# Nanobody variants against a four helix bundle protein

The target was a four helix bundle protein from Bacteroidota.

Target sequence: MHNYKELKIWKKSMDLVENIFQLIANFPDSEKYGLIYQIKRSAISVPSNIAEGAGRNSNKDFSRFLSISKGSLNELNTQLIISYRLNFIDSKVLDQLDDTINEIHKMIYKFNQSLDFK

Starting nanobody, numbered sequentially rather than by an antibody scheme: QLQLQESGPGLVKPSETLSLTCTVSGGSVSSLGAYWGWIRQPPGKGLEWIGHILGKSLTNYNPSLENRVTISVDTSKNQFSLKLSSVTAADTAVYYCARSRRYDGRRLRIDVRGQGTLVTVSS

All structures and binding outcomes were computed predictions, not measurements.

## S31N/L54F

The S31N/L54F variant, set against the starting design, was predicted to be a far weaker binder. Binder Leu54 had rested against target Gln22 and Leu23, while binder Ser31 only grazed Gln22. The variant could not be placed reliably on the target, so crowding by the larger phenylalanine was only a possible explanation.

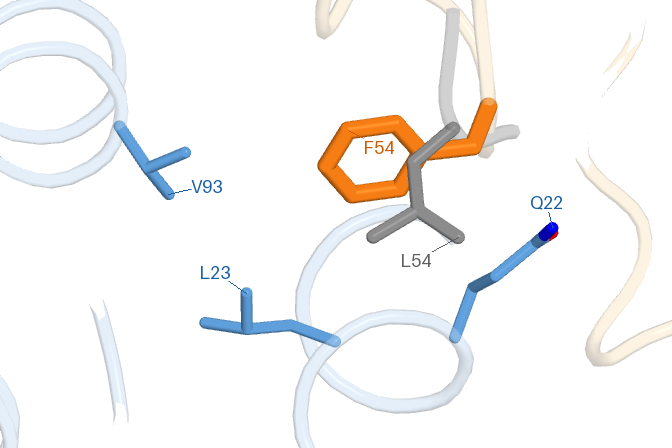
L54F near target Gln22, Leu23 and Val93, with the old side chain gray, the new one orange and target residues blue. Here and below, any dashes link polar atoms that lie close in one sampled model; the discussion ignores those that don't recur across predictions.

## A34Y/N60D

A34Y/N60D gave a likely better binder than the starting design and was carried forward. Binder Asn60 had hydrogen-bonded to target Asp90. Asp60 sat near that like charge but formed a salt bridge with target Lys92, replacing the one from binder Glu66. Binder Tyr34, like the alanine, scarcely reached target Gln22, and binder Lys56 gained a backbone hydrogen bond to target Asn19. Neither change could be credited alone.

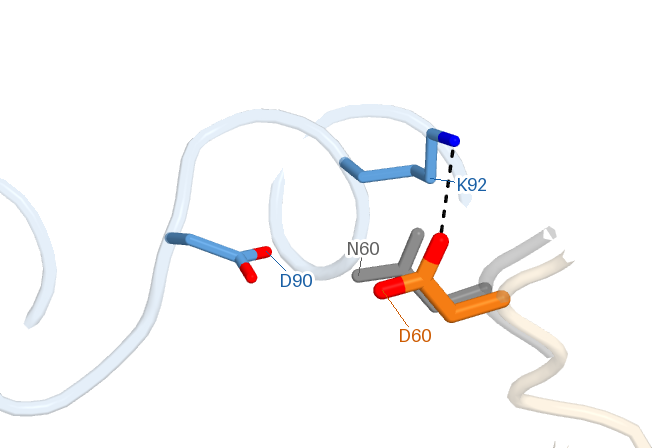
N60D near target Asp90 and Lys92.

## S31E/K56T/R102K

Predicted affinity following S31E/K56T/R102K was about unchanged from the best design so far, which was retained. Binder position 56 traded salt bridges with target Asp15 and Glu18 for an added hydrogen bond to Asn19, a possible compensation. Binder Glu31 stayed peripheral, and Lys102 lay against target Asn26 as the arginine had.

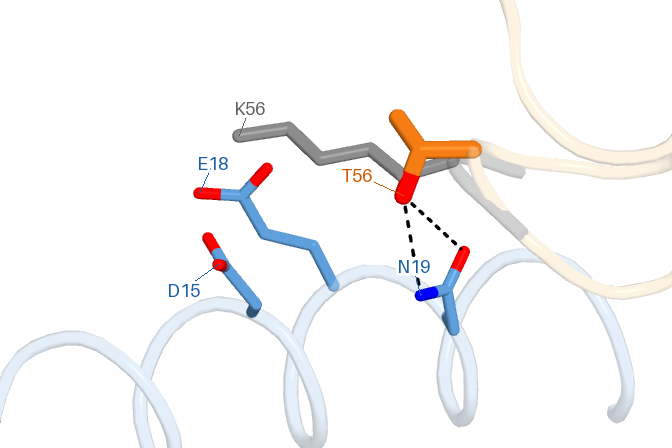
K56T near target Asp15, Glu18 and Asn19.

## G55T/S57Y

When G55T/S57Y was introduced, modelled binding was far looser. Binder Thr55 pressed against target Asn19 and Gln22, which the glycine had only brushed, and hydrogen-bonded to Asn19. Binder Tyr57 met target Asp15 but gave up the serine's bond to Asn19, and binder Lys56 lost its links to target Glu18 and Asn19. Glycine permits unusual backbone angles, so replacing it may have distorted this loop, CDR2.

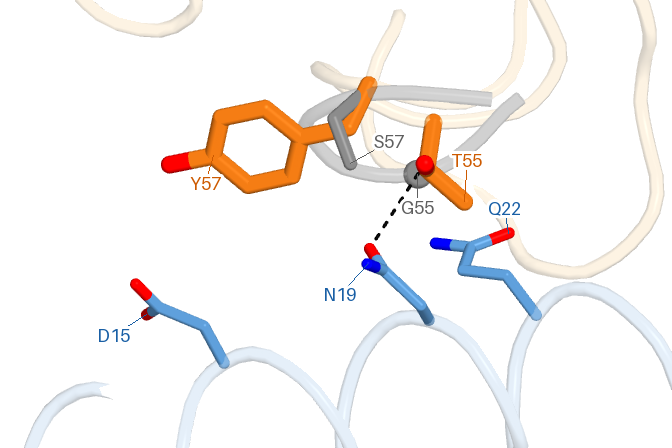
G55T/S57Y near target Asp15, Asn19 and Gln22.

## S31T

Introducing S31T produced no real shift in predicted binding, and it was not kept. Like the binder's serine, threonine only skimmed target Gln22, apparently leaving its extra methyl group little to do.

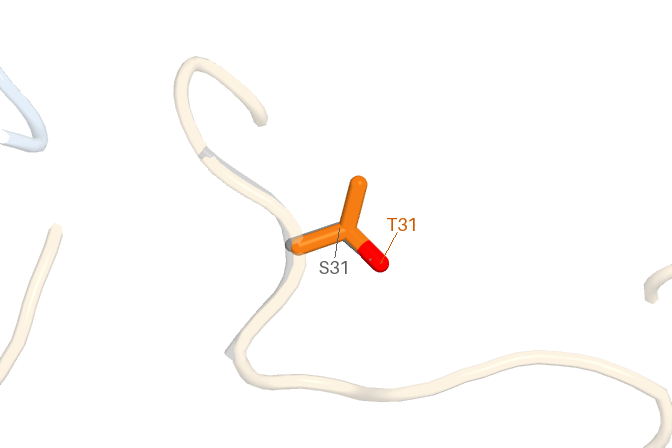
S31T, with no target residue close enough to be drawn.

## L32F/L54Y

The L32F/L54Y variant, set against the best design so far, was a far weaker predicted binder. Binder Phe32 preserved the leucine's contacts with target Phe21 and Gln22, but binder Tyr54 lost touch with target Leu23. Backbone hydrogen bonds from binder Ser30 to target Gln22 and from binder Gly33 to target Asn26 disappeared, as did the salt bridge to target Lys92. The bulkier rings may have shifted the binder's seating.

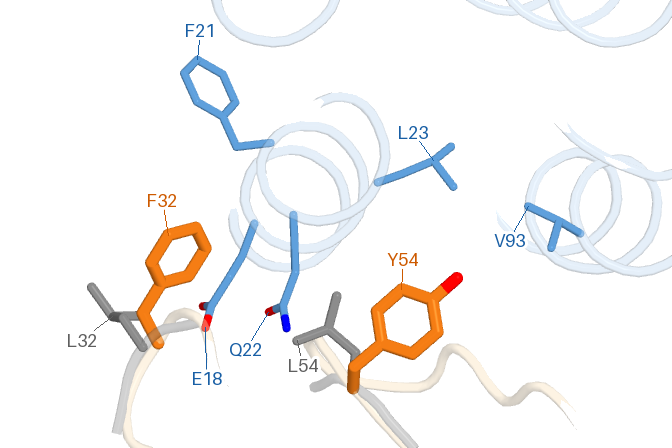
L32F/L54Y near target Phe21, Gln22 and Leu23, with the old binder laid onto the new pose.

## K56T

K56T alone gave a likely poorer binder than the best design so far. Binder Thr56 kept the backbone hydrogen bond to target Asn19 but forfeited the salt bridges to target Asp15 and Glu18. Unlike in S31E/K56T/R102K, it made no new hydrogen bond, which may explain the different result.

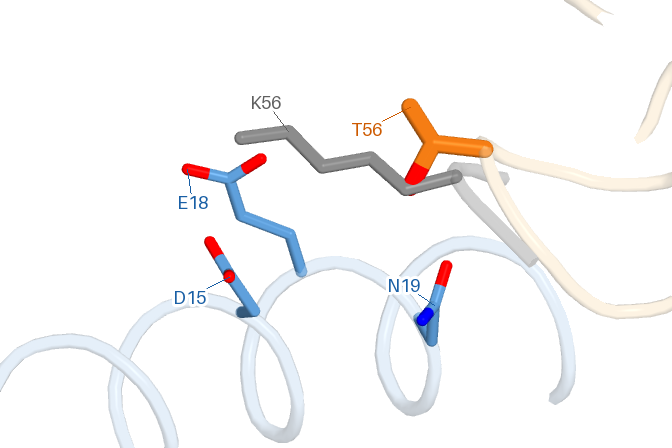
K56T near target Asp15, Glu18 and Asn19.

## S57Y/D60N/G105L

Computed affinity following S57Y/D60N/G105L turned out lower. Binder Tyr57 exchanged the serine's hydrogen bond for packing against target Asn19 and Thr100. Binder Asn60 lacked the salt bridge to target Lys92, and Leu105 found no lasting partner where the binder's glycine had grazed target Asn26. The loss could not be assigned to one change.

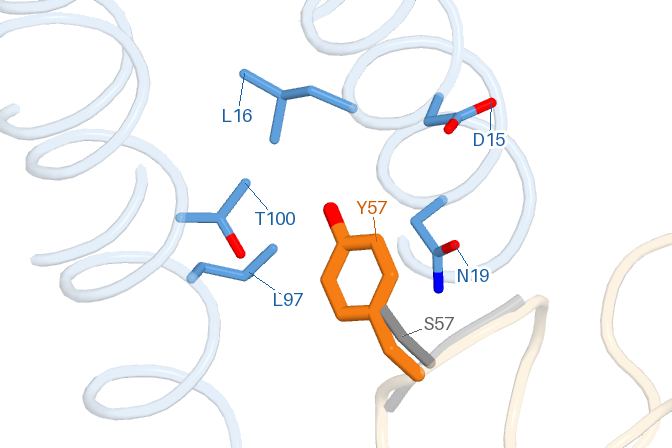
S57Y near target Asp15, Asn19, Leu97 and Thr100.

## L54G/S57Q/R102L

When L54G/S57Q/R102L was introduced, predicted binding was far looser. The binder's Leu54 had contacted target Gln22 and Leu23, its Ser57 had bonded to target Asn19, and its Arg102 had rested on target Asn26. No dependable arrangement of the complex emerged, so the new contacts were unknown. Removing the leucine side chain plausibly contributed.

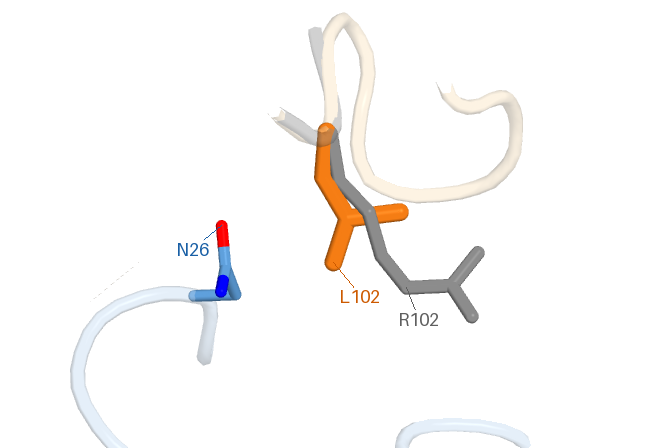
R102L near target Asn26, with the variant laid onto the earlier design's pose.

## S57Y/R102K/R109I

Introducing S57Y/R102K/R109I improved predicted binding, and all three changes were carried forward. In place of the serine's hydrogen bond, binder Tyr57 lay against target Asn19 and Thr100. Binder Leu54 gained a backbone hydrogen bond to target Asn19, and binder Leu58 reached target Gln96. Binder position 102 stayed on target Asn26, and 109 remained without a stable contact. The broader tyrosine surface was a plausible contributor, although its earlier appearances in weaker variants suggested that the accompanying changes mattered.

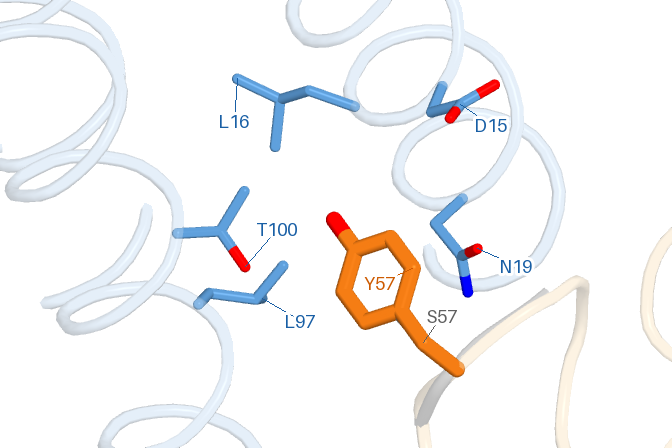
S57Y near target Asp15, Asn19, Leu97 and Thr100.

## G105Y

The G105Y variant was predicted to be about equivalent to the best design so far and was not kept. The binder's glycine had only brushed target Asn26, Asn87 and Phe88, whereas tyrosine settled against target Pro28 and Phe88. The contacts did not explain why this added packing brought no gain.

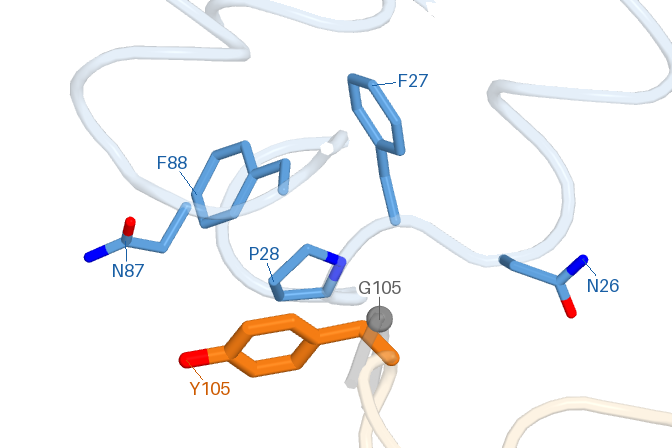
G105Y near target Asn26, Pro28, Asn87 and Phe88.

## K56T alongside Tyr57

K56T in the Tyr57-containing design gave a likely better binder and was carried forward. The salt bridges were again lost, as was the backbone bond from binder Leu54 to target Asn19. This time, however, binder Thr56 hydrogen-bonded to both target Asp15 and Asn19, while binder Tyr57 gained contact with target Leu97 and a hydrogen bond to target Thr100. The shorter threonine may have let the neighboring ring settle, a benefit unavailable beside Ser57.

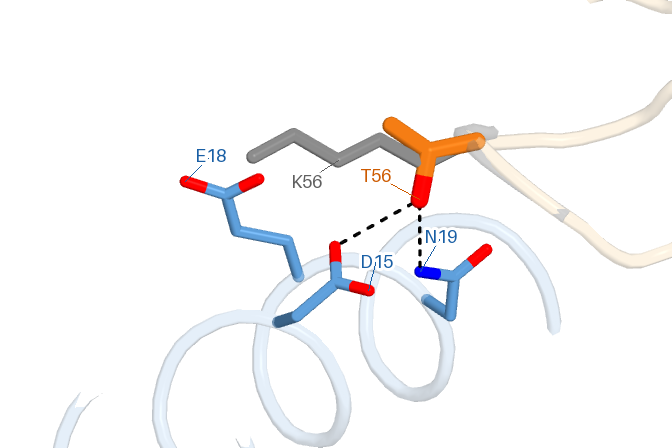
K56T near target Asp15, Glu18 and Asn19.

## L32S/Y34A

Predicted affinity following L32S/Y34A turned out lower. Binder Leu32 had covered target Phe21 and Gln22, whereas the small, polar serine only skimmed Gln22 and Ala25. Lost hydrophobic packing was a likely cause. Binder position 34 hardly touched the target either way, but an indirect role for its tyrosine remained possible.

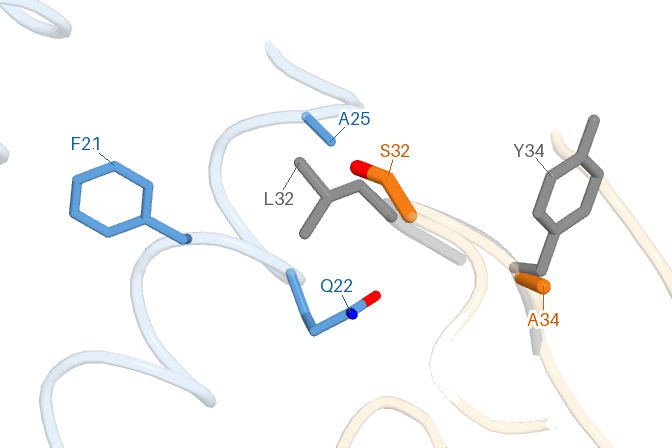
L32S/Y34A near target Phe21, Gln22 and Ala25.

## D60N

When D60N was introduced, modelled binding held about steady, and Asp60 was retained. Binder Asn60 made no lasting contact, losing both the attraction to target Lys92 and the like-charge approach to target Asp90. These effects may have offset each other, which cautioned against crediting the salt bridge for the earlier A34Y/N60D gain.

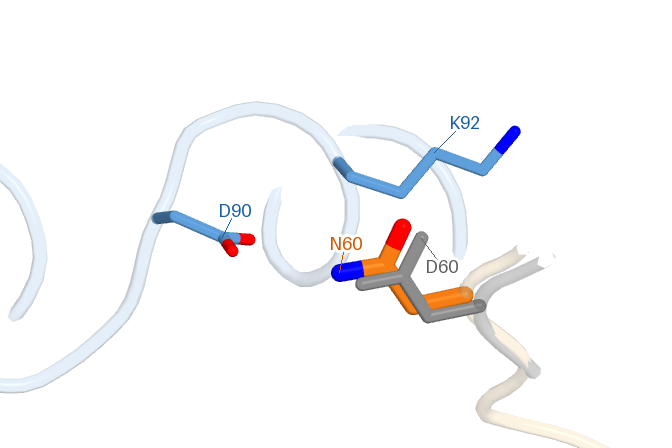
D60N near target Asp90 and Lys92.

## L54I/Y57S

Introducing L54I/Y57S brought a decline in predicted binding. Binder Ile54, branched closer to the backbone than leucine, reached target Gln22 but not Leu23. Binder Ser57 bonded to target Asn19 without replacing the tyrosine's coverage of target Asp15, Leu97 and Thr100, and binder Thr56 lost its bond to Asp15. Either change could have been responsible.

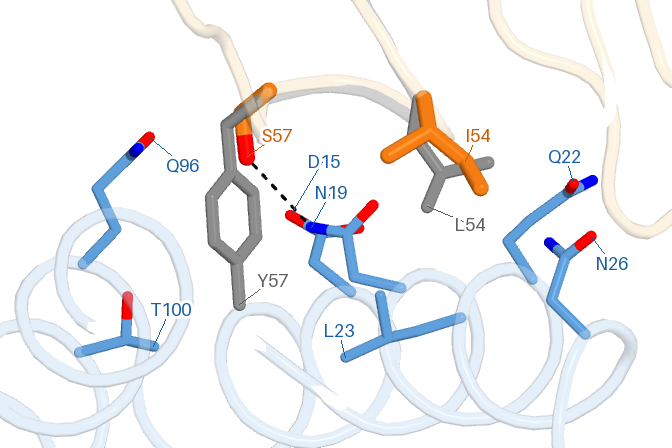
L54I/Y57S near target Asp15, Asn19, Gln22, Leu23 and Thr100.

## S31E

The S31E variant, set against the best design so far, was a roughly equivalent predicted binder and was not kept. Binder Glu31, like serine, made only glancing contact with target Gln22, consistent with a tolerant position at the interface edge.

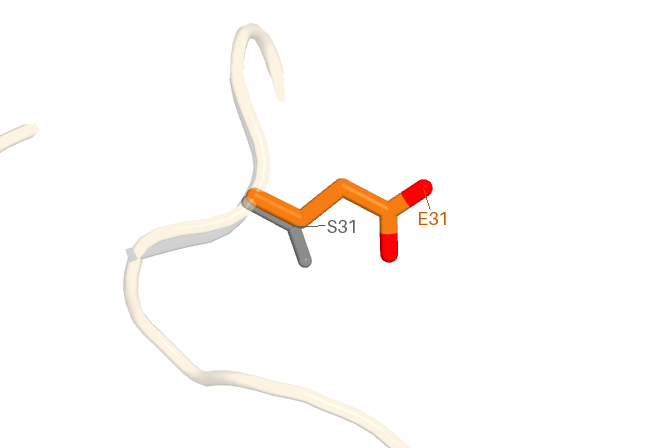
S31E, with no target residue close enough to be drawn.

## A34Y/K56T/S57Y/N60D/R102K/R109I

The best design overall carried A34Y/K56T/S57Y/N60D/R102K/R109I. It was predicted to bind far better than the starting design, with a confidently modelled interface.

Final sequence: QLQLQESGPGLVKPSETLSLTCTVSGGSVSSLGYYWGWIRQPPGKGLEWIGHILGTYLTDYNPSLENRVTISVDTSKNQFSLKLSSVTAADTAVYYCARSRKYDGRRLIIDVRGQGTLVTVSS

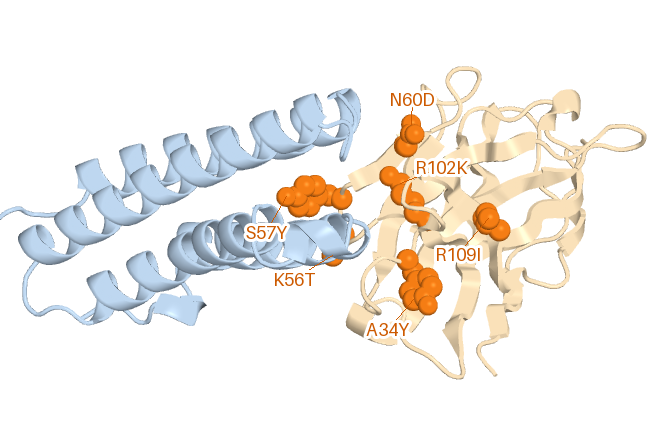
The final complex, with the target pale blue, the binder pale orange and side chains that differ from the start as orange spheres.

The predictions favored an interface carried mainly by the binder's CDR2. That meant leucine at 54 against target Gln22 and Leu23, tyrosine at 57 across target Asp15, Asn19, Leu97 and Thr100, and binder Leu58 and Thr59 at target Gln96. Position 56 favored a short, hydrogen-bonding threonine in the design with Tyr57, but salt-bridging lysine when compared directly beside Ser57. In CDR1, the favored design kept hydrophobic Leu32 on target Phe21, flanked by backbone hydrogen bonds to target Gln22 and Asn26.

Binder position 31 tolerated threonine or glutamate, 60 accepted aspartate or asparagine, and either arginine or lysine at 102 lay against target Asn26. The predictions argued against replacing binder Leu54, enlarging Gly55 or making Leu32 small and polar, although each was tested only together with other changes.